# Shaping a nanobody against a Pseudomonas tail fiber assembly protein

The surface our nanobody covers is a patch of strands and loops on a Pseudomonas tail fiber assembly protein, where aromatic side chains lie among small and polar ones.

Here is the target: MNRYACADGMNGKVTALVDAEQAPTPIAPWIFWVDVTGNTEIRVGWKAEQIDDVWTFTEPPYEELLNQALGRTQQFLEEAGRWLMFNPLPYKIDLGIASPSDEALLLAYKQYVVAVSEVKNQPSYPRNINWPVVPW

And here is the starting nanobody: EVKLVESGGGLVQPGGSLRLSCAASGSSTPFRSMGWYRQTPGKQRDLVADIKSDGSTNYGDSVKGRFTISRDNTKNTVYLQMNSLKPEDTAVYYCYGLGRNFRFYWGQGTQVTVSS

Computed backbone of the complex, before any changes:
Amino acid sequence: MNRYACADGMNGKVTALVDAEQAPTPIAPWIFWVDVTGNTEIRVGWKAEQIDDVWTFTEPPYEELLNQALGRTQQFLEEAGRWLMFNPLPYKIDLGIASPSDEALLLAYKQYVVAVSEVKNQPSYPRNINWPVVPW
Amino acid sequence: EVKLVESGGGLVQPGGSLRLSCAASGSSTPFRSMGWYRQTPGKQRDLVADIKSDGSTNYGDSVKGRFTISRDNTKNTVYLQMNSLKPEDTAVYYCYGLGRNFRFYWGQGTQVTVSS
């Protein structure tokens, strides 16, 4: 099992990290999958550079890390809100047509939204964030 | 700032020829590779041709034998000689460059129209 970082030539940053036996197939000519097996420090959002065929990955400044964390928080909350608009669990409860699984899913949704909104309270924020996993 | 500027597009009759040029400025070193993509309305960009700094070339299947790519590393300029043009070659042609720092740049595009 190896670890690969996606270096995106359009913006010069790590845009994904995957654990796989082989490097993923690049989806575009500006996408480079770099073997970083054994590196536990690299994070999505880090700067990627290649000089003389040697890759380096560096943590962005604190202000950039903070801006990235705020942007991802907003993105996840917006996606959750959109999802609920198309999956109207609160209205099902109000109308008396919700199943027990609907009620359980709404509870998980509420827990997710609260956890995302509170990632700023994590001890390693914004450098290392444990993002909640979507329940749906 | 790296900037790519295309020239040489235009209107040509079927069977005709055009030569596209793309000049790069703002880079002190030759690009790792340069080339051309093309795009018709409503479709994704398709590879036409590319050429690496060592001269090795790659062509899209639909243009092999008709198009020839070349480059002048001293001018950071890439050329596309397009012969035996067909109406299907009508598209916006975009120059691209892959820098030695793996960074990728697009030009603004130049229109090529093949029509009688």

Every structure and every verdict on binding you will meet comes from computation, with no experiment behind it. Numbering runs sequentially along each chain, without an antibody scheme. Each step mutates the template, meaning the best design so far.

## The middle of CDR3

We begin with F102Q and R103Y, which together are predicted to weaken binding sharply. In the template, the binder's Phe102 nestles among the target's Ala7, Asp8, Gly9, Gly12, Phe32, Ala48, Glu49, Gln50 and Trp55. Its neighbor Arg103 hydrogen-bonds to the backbone of target Gly9 and Met10. The variant has no reliable pose, and we cannot divide the blame.

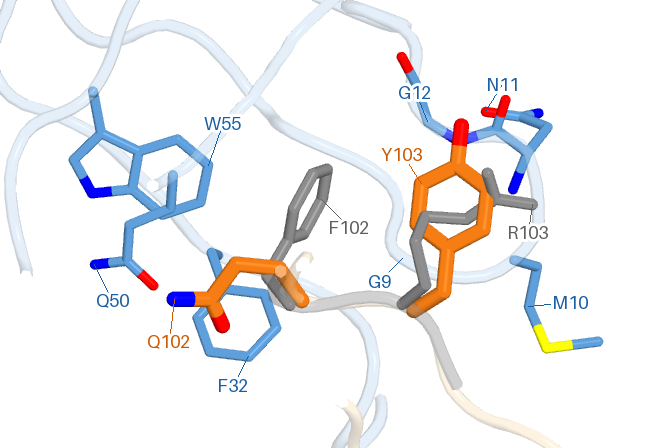
F102Q and R103Y overlaid on the template's pose near target Gly9, Met10, Phe32 and Trp55, with old side chains gray, new ones orange and target residues blue. These views use one predicted model apiece and draw its polar contacts as dashes; the text counts only contacts that most of the models share.

Next, N101H with F102R underperforms badly in silico. The binder's Asn101 only grazes target Gln50, whereas arginine at 102 would bring a charge between the target's Phe32 and Trp55. That seems the costlier change, though the model cannot place this variant with confidence.

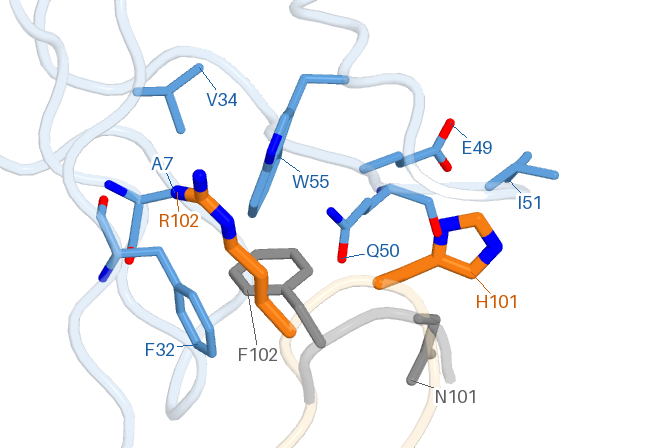
N101H and F102R overlaid on the template's pose, with target Phe32, Gln50 and Trp55.

N101H alone is predicted to weaken binding, though less severely. The pose is uncertain, and asparagine's faint contact does not explain the loss. Perhaps it helps shape the loop.

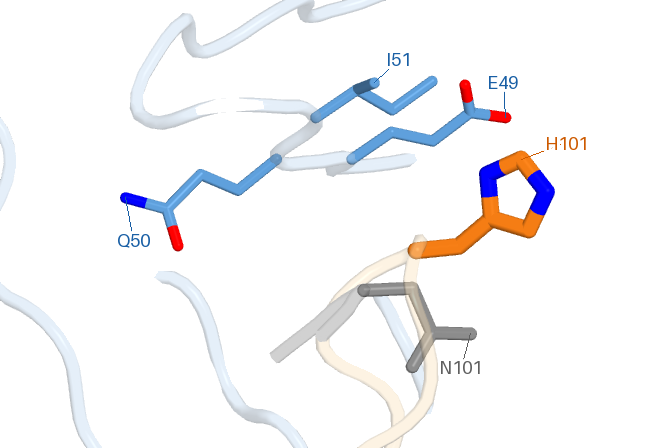
N101H beside target Glu49, Gln50 and Ile51.

F102Y is predicted to destabilize the complex greatly. Tyrosine adds just a hydroxyl, yet no dependable pose emerges. I infer that the pocket around the binder's Phe102 has little room for an extra polar group.

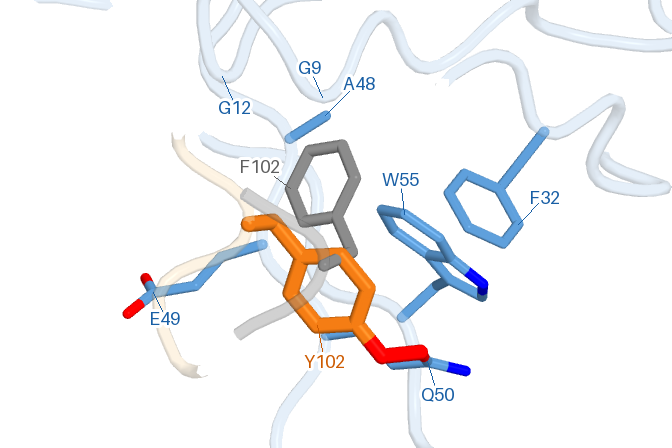
F102Y among target Gly9, Phe32, Ala48 and Trp55.

With R103S, the design falls far behind in silico. Besides its hydrogen bonds, the binder's Arg103 lies against target Asn11 and Gly12. Serine probably lacks the reach to replace it, although the new pose is unresolved.

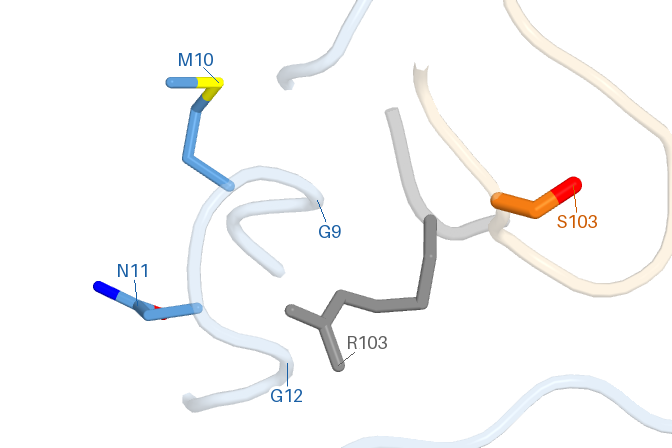
R103S beside target Gly9, Met10, Asn11 and Gly12.

## CDR1 and the Pro29–Trp30 loop

R32L in CDR1, paired with F104V in CDR3, is predicted to weaken binding. The binder's Arg32 hydrogen-bonds to target Gln50, which a leucine side chain cannot do. Its Phe104 touches target Met10, Pro29 and Trp30 and makes a backbone-to-backbone hydrogen bond with Gly9. With no trustworthy pose, either mutation could be responsible.

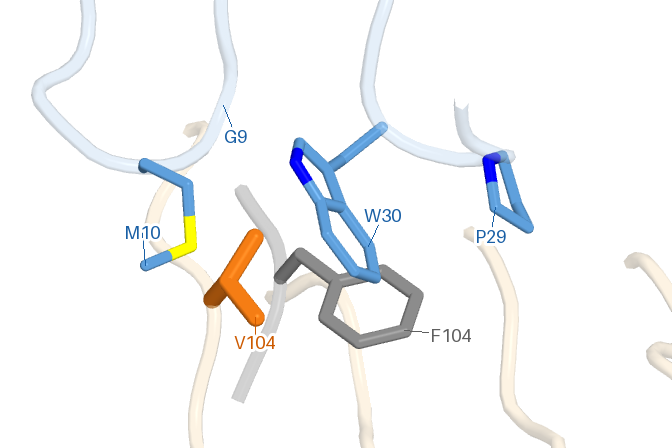
F104V, one mutation of the pair, with target Gly9, Met10, Pro29 and Trp30.

Combining R103G and F104S underperforms by a wide margin in silico, and the pose is in doubt. Both large side chains facing the target's Gly9–Gly12 stretch are gone, and glycine may loosen CDR3. Since R103S alone is so costly, we need not blame position 104.

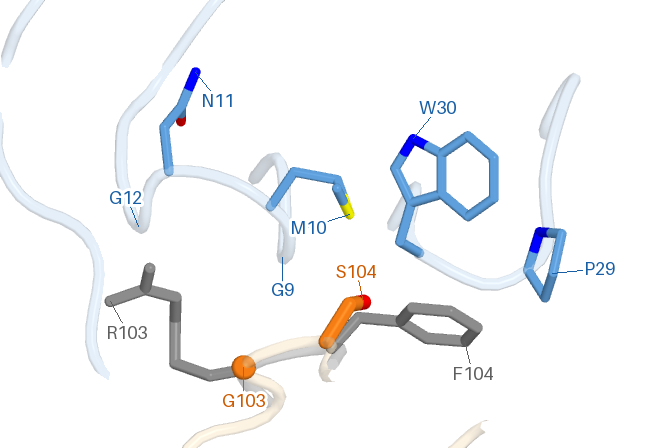
R103G and F104S overlaid on the template's pose, with target Gly9, Met10, Asn11 and Trp30.

Now S33R in CDR1, together with F104A, is predicted to strengthen binding. The binder's Ser33 makes no lasting contact, but Arg33 rests against target Pro29. Ala104 gives up Pro29 while keeping Met10, Trp30 and the backbone bond to Gly9, which needs no large side chain. Meanwhile the binder's Tyr37, Tyr96 and Leu98 all gain contact with target Trp30.

Removing the phenyl ring may let these neighbors close in, but neither mutation is tested alone. We carry both forward in the new template.

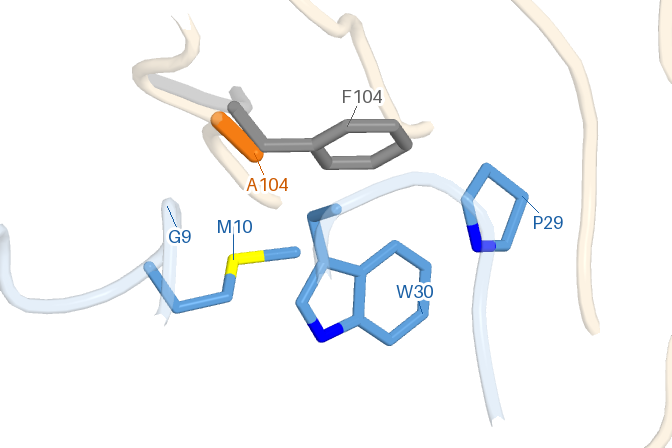
F104A, one mutation of the pair, with target Gly9, Met10, Pro29 and Trp30.

## Around the target's Phe32

On this template, F102R is predicted to weaken binding drastically. The binder's Phe102 still fills its pocket, and the arginine variant finds no convincing pose. A charged, flexible chain presumably fits poorly where a flat, nonpolar ring sits.

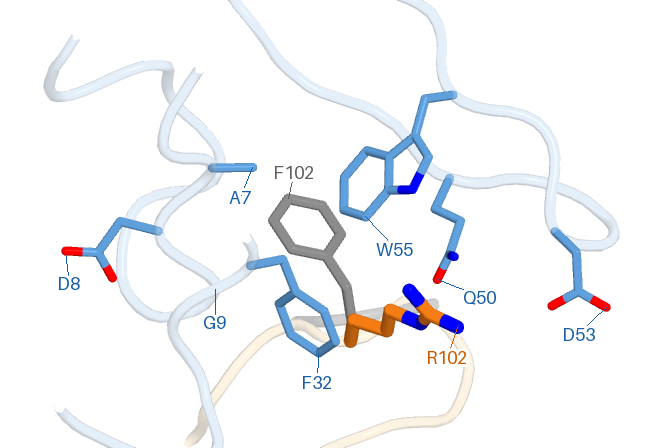
F102R overlaid on the template's pose, with target Ala7, Phe32, Gln50 and Trp55.

L98F with F102L, both in CDR3, brings a large predicted loss of stability. The binder's Leu98 touches target Trp30 and Phe32, where a ring might crowd it, and leucine at 102 might underfill the pocket. Both ideas remain guesses, because the pose is unreliable.

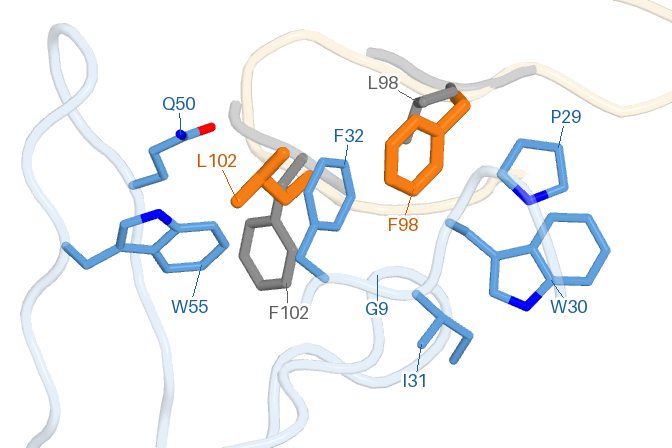
L98F and F102L overlaid on the template's pose, with target Trp30, Phe32 and Trp55.

L98I outperforms the template in silico. Isoleucine keeps target Trp30 and Phe32 and adds Pro29, so branching nearer the backbone appears to suit this nonpolar surface. Elsewhere, the binder's Arg32 gains contact with target Phe32, and its Arg100 forms a salt bridge with target Asp53, while its Tyr96 leaves Trp30. Ile98 joins Arg33 and Ala104 in the template.

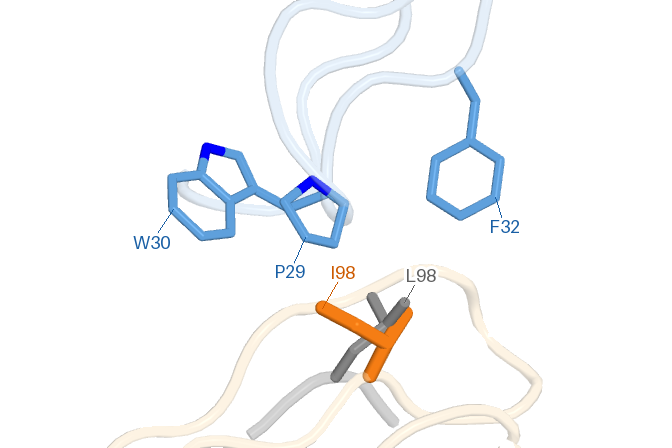
L98I against target Pro29, Trp30 and Phe32.

N101D plus R103D is predicted to destabilize the complex severely, and no pose is credible. The binder's Asn101 still just brushes target Gln50, while Arg103 bonds to the Gly9 backbone and touches Asn11 and Gly12. Aspartate lacks arginine's length and donor groups, and two new negative charges may be unwelcome near target Asp8, Glu49 and Asp53.

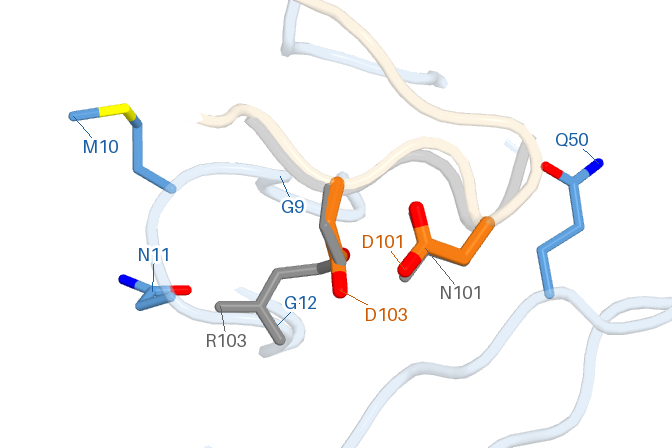
N101D and R103D overlaid on the template's pose, with target Gly9, Asn11, Gly12 and Gln50.

I98E with F102L fares far worse than the template in silico. Glutamate would set a charge against target Pro29, Trp30 and Phe32, just as the pocket loses its ring. The pose is uncertain, and the two effects cannot be separated.

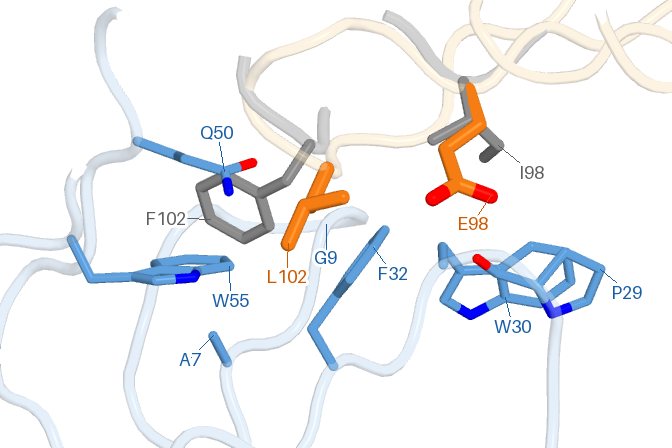
I98E and F102L overlaid on the template's pose, with target Pro29, Trp30, Phe32 and Trp55.

## The base and tip of CDR3

Y96I leaves predicted binding essentially unchanged. The binder's Tyr96, at the base of the loop, now touches target Pro29, whereas isoleucine touches Trp30. One nonpolar contact seems to substitute for another, and the template keeps its tyrosine.

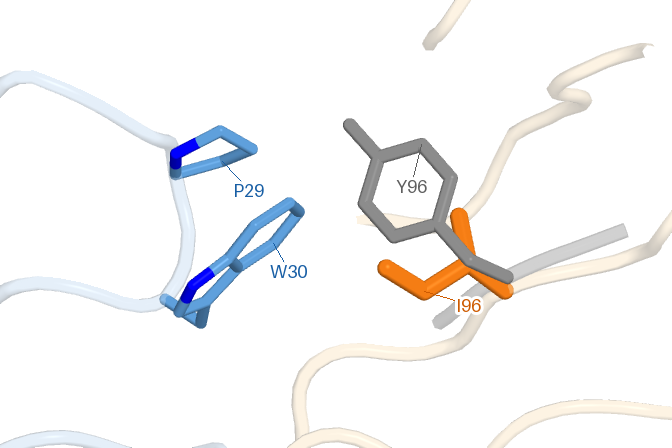
Y96I beside target Pro29 and Trp30.

For F102T, the prediction is much weaker binding. Threonine is small and polar, and probably cannot span the pocket from target Gly9 to Trp55 as phenylalanine does. We get no secure pose to check that against.

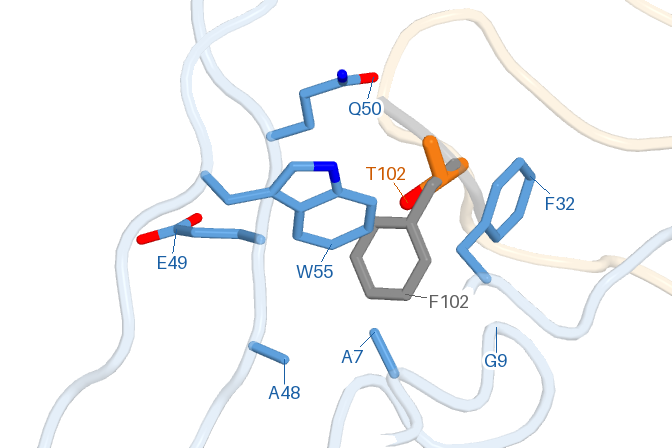
F102T among target Ala7, Gly9, Phe32 and Trp55.

F102R, made on the template carrying Ile98, underperforms heavily in silico. This time we can see a pose, and it has shifted. Arg102 touches target Phe32, Gln50 and Trp55 and hydrogen-bonds to Gln50, but loses the phenylalanine's contacts with Ala7 through Gly9, Gly12, Ala48 and Glu49.

The binder's Arg32 also lets go of target Phe32 and Gln50, and its Tyr96 leaves Pro29. The new hydrogen bond apparently cannot repay so much lost packing.

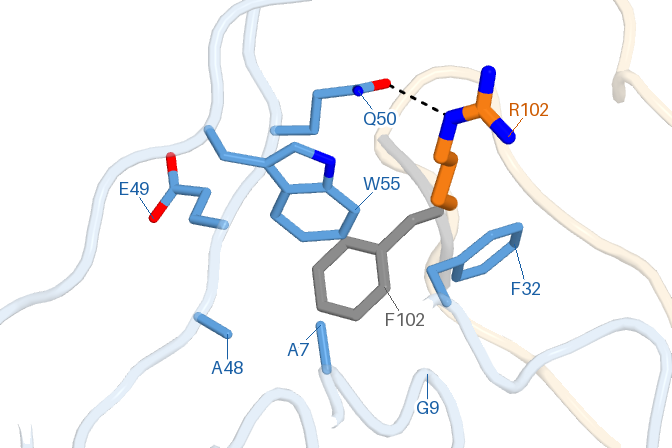
F102R among target Ala7, Gly9, Phe32, Gln50 and Trp55.

## What this surface asks of a binder

The best design carries S33R, L98I and F104A. It far outperforms the starting nanobody in silico, although its modelled interface is only moderately confident.

Here is its sequence: EVKLVESGGGLVQPGGSLRLSCAASGSSTPFRRMGWYRQTPGKQRDLVADIKSDGSTNYGDSVKGRFTISRDNTKNTVYLQMNSLKPEDTAVYYCYGIGRNFRAYWGQGTQVTVSS

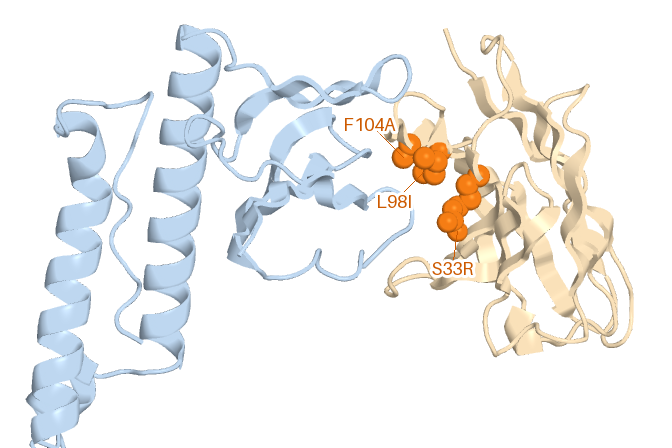
The whole final complex, with the target pale blue, the binder pale orange and side chains that differ from the start as orange spheres.

Above all, the predictions favor phenylalanine at binder position 102, in the pocket by target Phe32 and Trp55. Beside it they favor Arg103, long enough to lie along target Asn11 and Gly12 while bonding to the Gly9 backbone.

Around target Pro29 and Trp30, they favor branched, nonpolar Ile98 and the pairing of Arg33 with a small Ala104. The binder's framework residues Tyr37 and Trp106 also cover Trp30, and position 96 accepts tyrosine or isoleucine. The modelled polar links run from binder Arg32 to target Gln50 and from binder Arg100 to target Asp53, though neither is tested in isolation.

The changes to avoid, by these predictions, are replacing Phe102, even with tyrosine, shortening Arg103, and putting histidine at 101. Acidic residues at 98, 101 and 103 also look unpromising, but we see them only in paired mutations.